# Nanobody substitutions against a Fic family protein

The target is a Fic family protein from Bacteroidota, possibly a single domain of it.

Target sequence: MFPAARFLQVSMIEFENEILNNLLDKYEKFDSVFLTDIARVHAELLYIHPFREGNGRTARLLLNLMLRKNGWEILDFTKMNEELFEKYIFAVQSASMKNYQPMIEVIELLL

Starting nanobody, numbered sequentially along the chain: QVQLVESGGGLVQPGRSLRLSCAASGYTVADYVMAWYRQAPGKQRELVASILLSGKPYYADSVKGRFTISRDNGKNTVYLQMNSLKPEDTAVYYCNVKGKDYWGQGTQVTVSS

Predicted structure:
Amino acid sequence: MFPAARFLQVSMIEFENEILNNLLDKYEKFDSVFLTDIARVHAELLYIHPFREGNGRTARLLLNLMLRKNGWEILDFTKMNEELFEKYIFAVQSASMKNYQPMIEVIELLL
Amino acid sequence: QVQLVESGGGLVQPGRSLRLSCAASGYTVADYVMAWYRQAPGKQRELVASILLSGKPYYADSVKGRFTISRDNGKNTVYLQMNSLKPEDTAVYYCNVKGKDYWGQGTQVTVSS
Repeated sequence: MFPAARFLQVSMIEFENEILNNLLDKYEKFDSVFLTDIARVHAELLYIHPFREGNGRTARLLLNLMLRKNGWEILDFTKMNEELFEKYIFAVQSASMKNYQPMIEVIELLL
Repeated sequence: QVQLVESGGGLVQPGRSLRLSCAASGYTVADYVMAWYRQAPGKQRELVASILLSGKPYYADSVKGRFTISRDNGKNTVYLQMNSLKPEDTAVYYCNVKGKDYWGQGTQVTVSS
């Protein structure tokens, strides 16, 4: 359930204005604020699906850059088993309803 | 400066219980995903249990049903209750803030007849 192609520019402008522009320059601790922000960036980028290919790799790279910038180990997505992968797909879909708790849980399990 | 101090290990017979403690200073344990790991001689360190920010626990399959992770925010402490211990549980146990590369000395658990 991805946005229609002709709405892609609007979705990316909203993503920038409502999510990216509201990120903190630095997060002092790994708490619900930081987790929510990285989960929102990750899930929304995957849901908007702005590129023909490479959306997953781009979203994972951005997430890991945000983690590294704030002093955290990067996530190893190769540790994702079938059960966690199903949670991940559900988490991306949940972004359509602005429900980011499923993605927060996936990130916590991948830490 | 953050410190995590594990305690409560020891030598016990199979089938017995131990409770490990992880006392934190410099961290508020409720603000982080906390985890217990273990490392047996000659093996890689492995995740045993996590407690998420919500308080929801997760366990490795090898310990599910026998171990319980918990958090006491008033004491700023994370616990691992280990029941029905087996020789295979013999390892050094570490607590850690999940996602940080900081490891103390741990606490030794030895399960032997």

Every structure, gain, loss and tie described here is computed rather than measured.

## Round 1

Problem: Is V33P/D101N predicted to make the binder stick better to the target?

Solution: Yes, predicted binding improves, and both substitutions are kept. In CDR1, V33 rests against the target's E108 and L111, whereas P33 meets F30 and E108. In CDR3, N101 removes a negative charge beside the target's E73 and only grazes that residue. Proline against an aromatic ring and relief of repulsion are both plausible benefits, but their contributions cannot be separated.

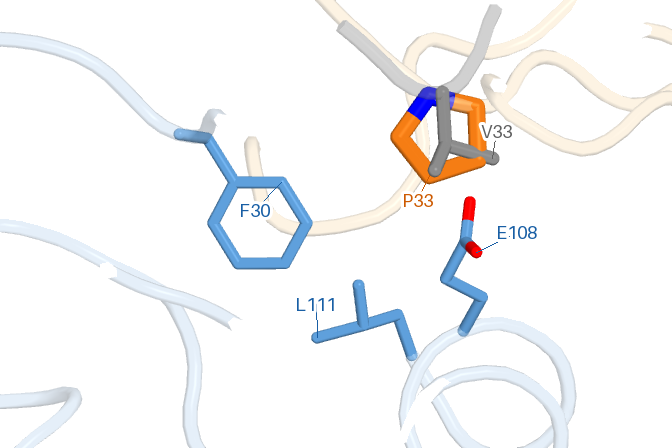
V33P near F30, E108 and L111, with the old side chain gray, the new one orange and target residues blue. Throughout, dashed lines are the polar contacts of just the one model drawn; some don't hold up in repeat predictions, and the text doesn't count them.

## Round 2

Problem: Characterise the predicted effect of Y27W/Y32Q on binding.

Solution: Neutral: modelled binding is essentially unaltered, so neither substitution is adopted. In CDR1, neither tyrosine nor tryptophan at 27 holds a steady contact. Q32 retains tyrosine's contact with the target's F30 but loses W72, suggesting that an aromatic ring at 32 is dispensable.

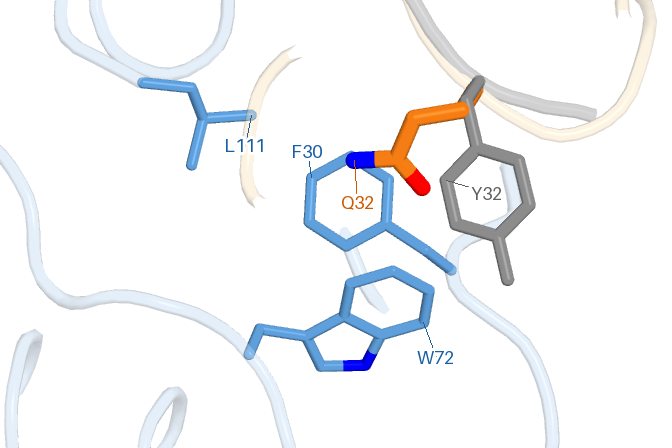
Y32Q with target residues F30, W72 and L111.

## Round 3

Problem: How does P33Y/Y58N fare in prediction against the best design so far?

Solution: It fares far worse and is discarded. No reliable binding arrangement emerges, so its contacts are unknown. Tyrosine may be too bulky for P33's place against the target's F30 and E108. In CDR2, N58 gives up a ring that lies against the target's K87 and L109 and hydrogen-bonds to E105.

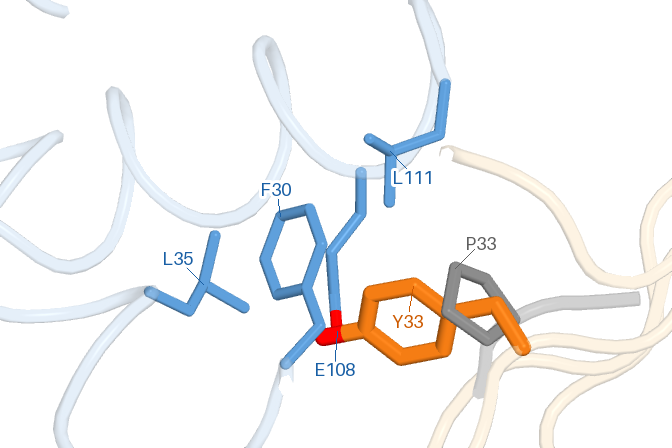
P33Y with target residues F30, L35, E108 and L111.

## Round 4

Problem: Describe the change in predicted affinity resulting from L52N/K98L.

Solution: Predicted affinity falls sharply, and the pair is dropped. The binder cannot be placed with confidence. L52 in CDR2 normally leans on the target's helical E105, E108 and L109, while K98 in CDR3 touches L109 and L111 and hydrogen-bonds to the L111 backbone. Asparagine offers less nonpolar surface, and a leucine side chain cannot donate that bond; either loss could matter.

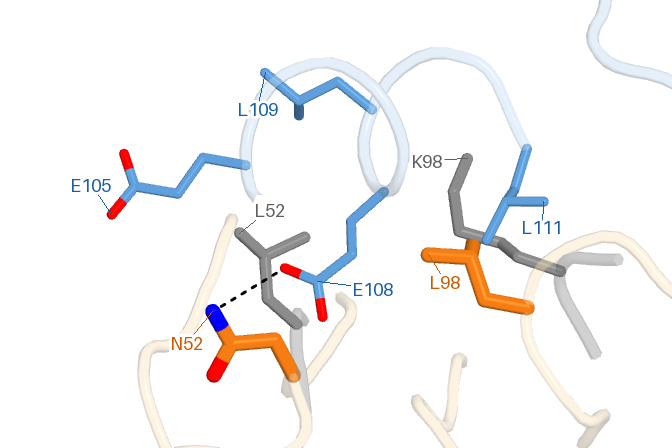
L52N/K98L with target residues E105, E108, L109 and L111.

## Round 5

Problem: In which direction does Y27W/Y32S/S50D/K56G push predicted binding?

Solution: Upward, and all four substitutions are carried forward. W27 now lies against the target's W72, while S32 only brushes F30 and W72. Since W27 makes no steady contact alongside Q32, the smaller serine may give it room.

In CDR2, D50 skims the target's L109 as serine does, and G56 forfeits a salt bridge to E105. The binder's S54 gains hydrogen bonds to the target's E108, and K98 gains one to that residue's backbone. These may offset the lost bridge, though no substitution can be credited alone.

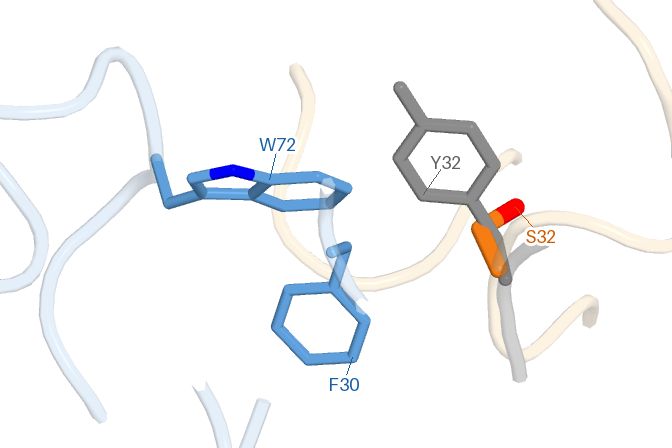
Y32S with target residues F30 and W72.

## Round 6

Problem: Would you expect D31E/L53F/S54Q/K98R to make the binder stick better?

Solution: No, predicted binding becomes much worse, and the set is rejected. No dependable complex is modelled. The binder's D31 is peripheral, but L53 touches the target's F30, L53 and S54 hydrogen-bond to E108, and K98 bonds to the backbone of E108 and L109. Enlarging all three may crowd this patch.

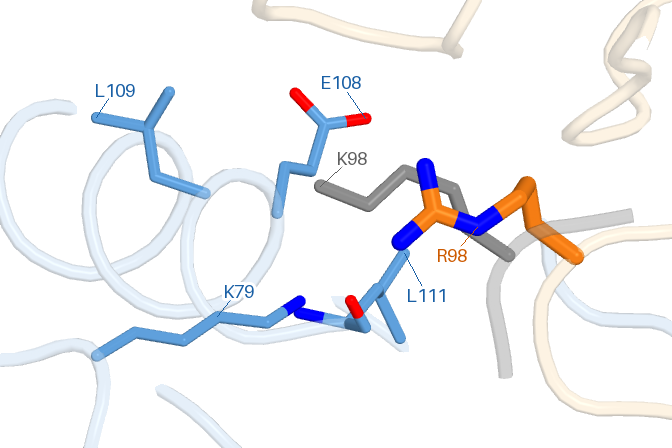
K98R with target residues K79, E108, L109 and L111.

## Round 7

Problem: Characterise the computed effect of L53V/N96L on binding.

Solution: Favourable: computed binding improves, and this becomes the best design so far. Like leucine, V53 in CDR2 touches the target's F30 and hydrogen-bonds through its own backbone to E108. Position 96 in CDR3 has no steady target contact before or after. The contacts do not explain the gain.

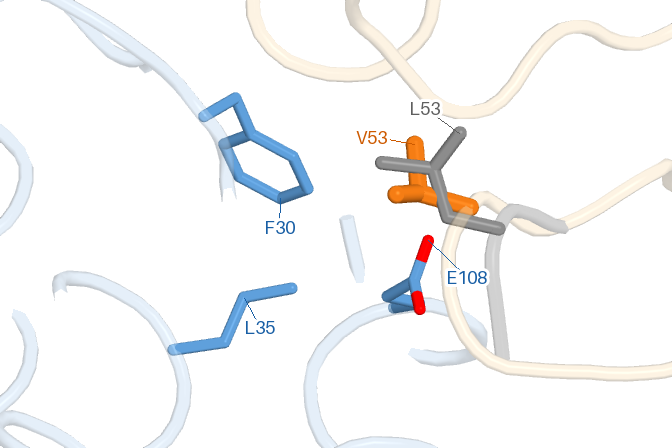
L53V with target residues F30, L35 and E108.

## Round 8

Problem: How is P33L/L52V/S54G/Y58D expected to fare against the best design so far?

Solution: Far worse, so it is set aside. Its placement is too uncertain to read contacts from. The substitutions replace the proline against the target's F30 and L111, shrink two side chains touching L109, and remove the hydroxyl that bonds to E108. Any of these could contribute.

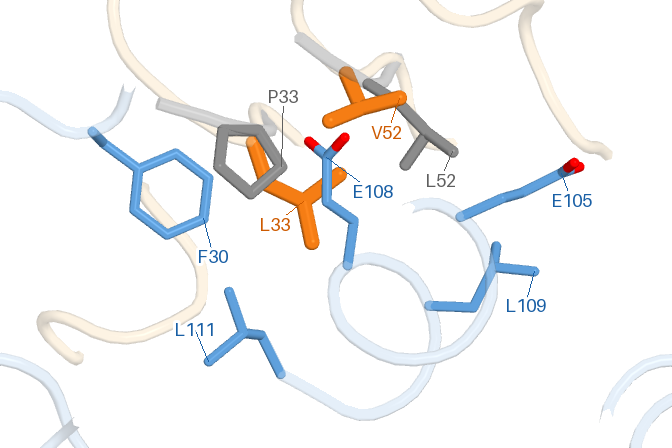
P33L/L52V laid onto the earlier design's pose, with target residues F30, E105, E108, L109 and L111.

## Round 9

Problem: What change in predicted affinity results from S32P/D50E?

Solution: Predicted affinity falls steeply, and neither substitution stays. The binder's S32, which by now rests on the target's W72, becomes a proline that only grazes W72 and F30. The longer E50 brings its negative charge close to the target's E108, probably causing repulsion. The binder's L52 and K98 also lose their contacts with L109.

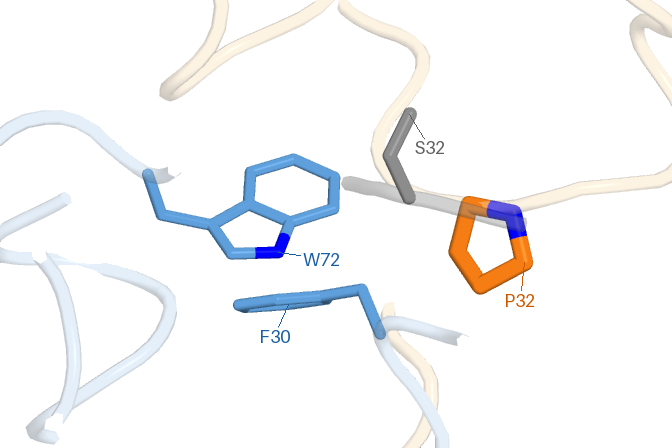
S32P with target residues F30 and W72.

## Round 10

Problem: Which way does D31E/S32G/G99S/K100R push modelled binding?

Solution: Downward, so the best design so far stands. In CDR1, E31 remains marginal and G32 loses the target's W72. In CDR3, R100 still touches W72 but lacks lysine's hydrogen bond to the target's G71 backbone. S99 keeps the backbone pairing with the target's E73 and adds contacts with F30 and W72, while the binder's V53 loses F30. The losses apparently outweigh the additions.

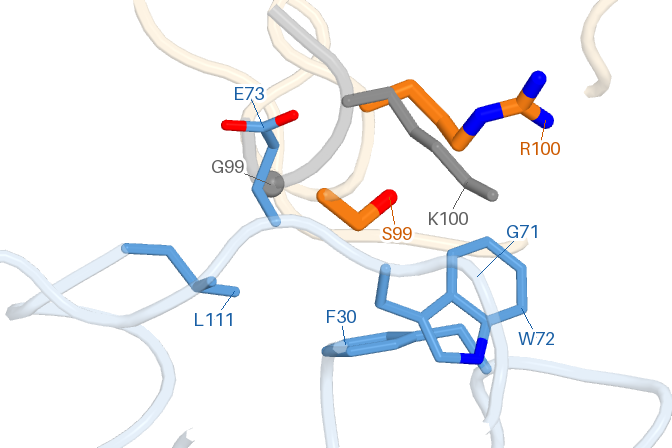
G99S/K100R with target residues F30, G71, W72, E73 and L111.

## Round 11

Problem: Does L52I/G99S make the modelled binder stick better?

Solution: No, predicted binding worsens, and the pair is not kept. I52 touches the same target residues as leucine: E105, E108 and L109. S99 again keeps its bond to E73 and meets F30, while the binder's V53 loses F30 and its W27 and S32 both lose W72. A side chain at 99 may disturb packing around these two rings, although I52 could share responsibility.

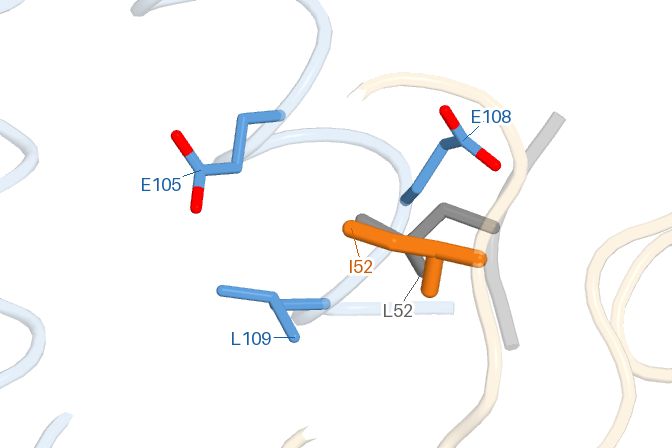
L52I with target residues E105, E108 and L109.

## Round 12

Problem: Characterise the predicted effect of L52F/S54D on binding.

Solution: Strongly unfavourable: predicted binding suffers, and the variant is discarded. The binder shifts on the target. F52 leaves the target's E105 and L109, touching F30, L35, E108 and L111 instead. D54 trades serine's bonds with the target's Q101 and E108 for bonds with the target's S32, and the binder's V53 loses both F30 and E108. The larger ring, or repulsion between D54 and E108, may displace CDR2.

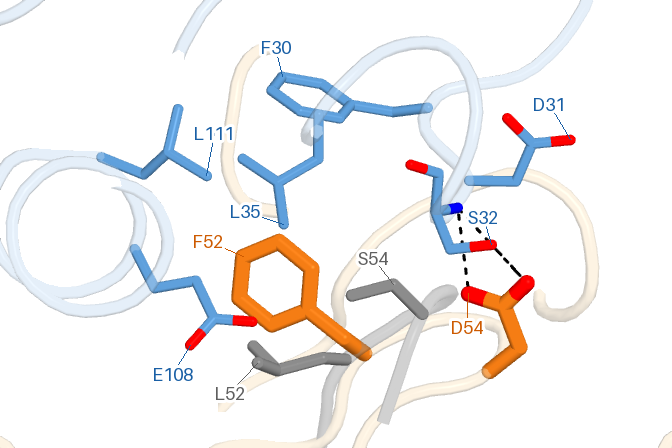
L52F/S54D with the old binder laid onto the new pose, near target residues F30, S32, L35, E108 and L111.

## Round 13

Problem: How does the predicted binding of P33Q/S54Y compare with the best design so far?

Solution: It fares much worse and goes no further. No trustworthy pose is found. Flexible, polar glutamine seems a poor match for the target's nonpolar F30 and L111, and tyrosine may be too large to reproduce serine's close bonding to E108.

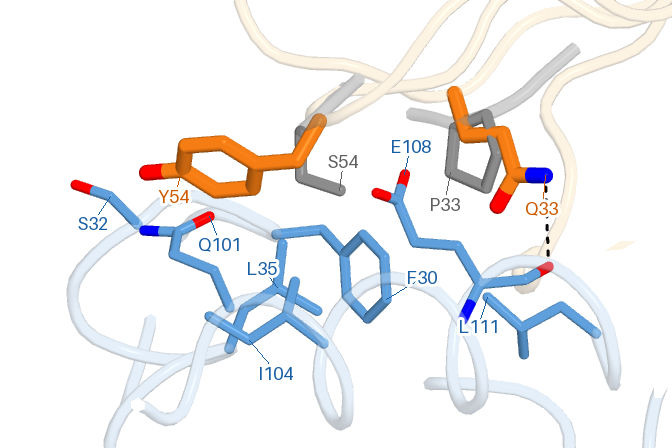
P33Q/S54Y with target residues including F30, Q101, E108 and L111.

## Round 14

Problem: Describe how predicted affinity changes with W27Y/S32I/S54R/Y58V.

Solution: Predicted affinity drops substantially, and the set is rejected. Y27 loses the target's W72, though I32 keeps contact with it. R54 reaches the target's Q101 and I104 and retains its backbone bond to E108, but serine's side-chain bond is gone. V58 hardly reaches L109. The binder's V53 also loses F30, and K98 its bond to L109, suggesting that the interface loosens in several places.

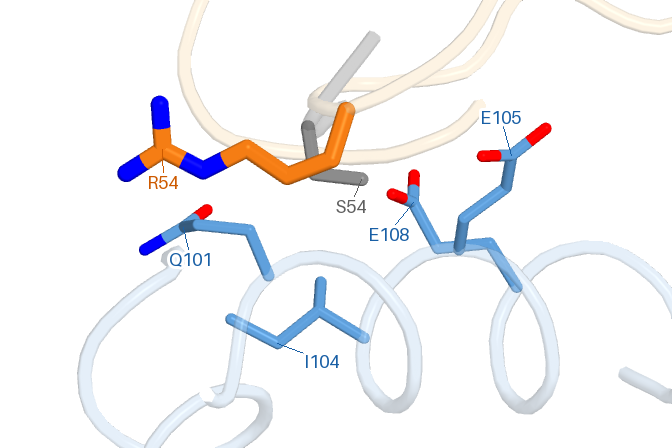
S54R with target residues Q101, I104, E105 and E108.

## Round 15

Problem: In which direction does P33A/G99A push computed binding?

Solution: Far downward, so both substitutions are dropped. A33 touches the target's E108 instead of F30 and L111. A99 preserves the backbone bond to E73 and meets F30, while the binder's V53 loses F30 and its S32 loses W72. This echoes both G99S variants and suggests that even a methyl group intrudes here, although the loss of proline may matter too.

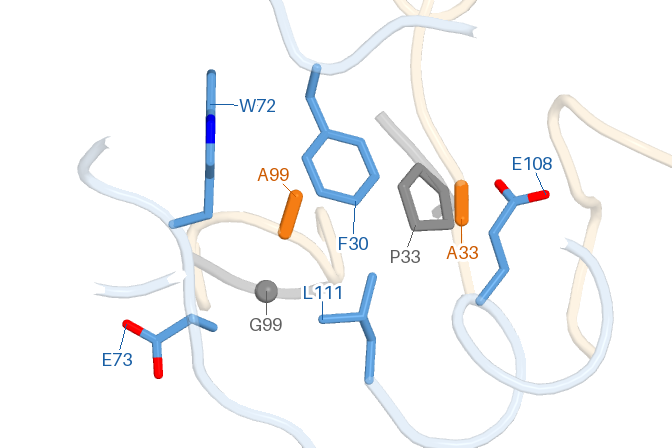
P33A/G99A with target residues F30, W72, E73, E108 and L111.

## Round 16

Problem: Is D31K/P33A/Y58N/K100G expected to make the binder stick better?

Solution: No, predicted binding is far worse, and the variant is not adopted. It yields no convincing complex. The binder's position 31 contributes little contact beforehand, but the other substitutions remove side chains that meet the target's F30 and L111 (P33), L109 (Y58), and G71 and W72 (K100). Their combined loss is a plausible cause.

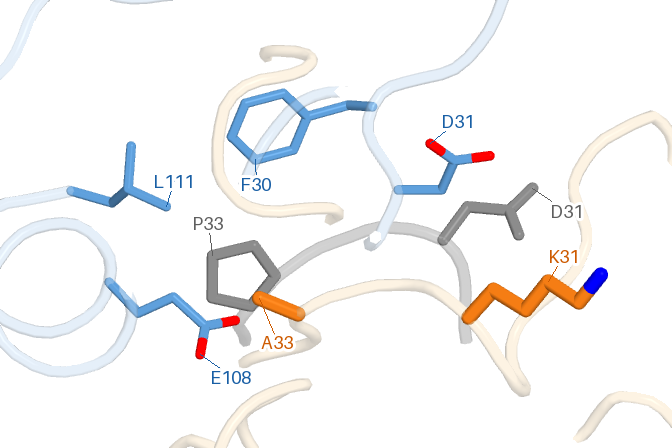
D31K/P33A with target residues F30, D31, E108 and L111.

## What the predictions favor

The best design overall comes from round 7 and carries Y27W/Y32S/V33P/S50D/L53V/K56G/N96L/D101N. Its predicted binding is far better than that of the start, with moderate confidence in the modelled interface.

Final sequence: QVQLVESGGGLVQPGRSLRLSCAASGWTVADSPMAWYRQAPGKQRELVADILVSGGPYYADSVKGRFTISRDNGKNTVYLQMNSLKPEDTAVYYCLVKGKNYWGQGTQVTVSS

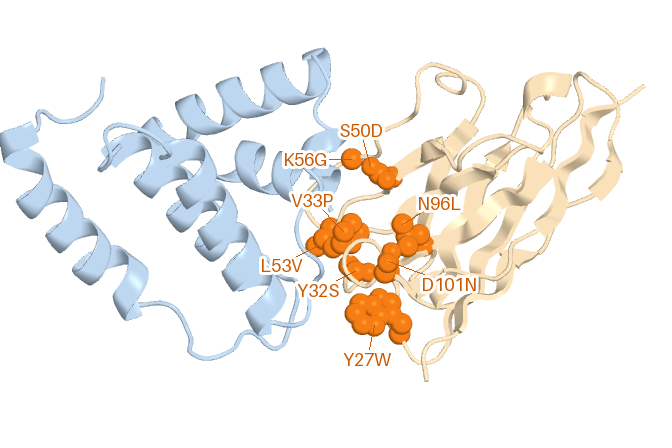
The whole final complex, with the target pale blue, the binder pale orange and side chains that differ from the start as orange spheres.

Because every round combines substitutions, preferences at single positions are inferences.

At the target's loop residues F30, W72 and L111, the predictions favor close nonpolar packing: tryptophan at binder position 27 with a small serine at 32, proline at 33 and valine at 53. Along the target's helix from Q101 to L109, they favor leucine at 52, tyrosine at 58 and serine at 54, whose hydroxyl bonds to E108.

In CDR3, they favor lysines at 98 and 100 bonding to the target's backbone, with glycine between them pairing with E73 and an uncharged residue at 101.

They disfavor replacing the binder's P33, L52, S54 or Y58, adding a side chain at 99, and bringing negative charge close to the target's E108 or E73.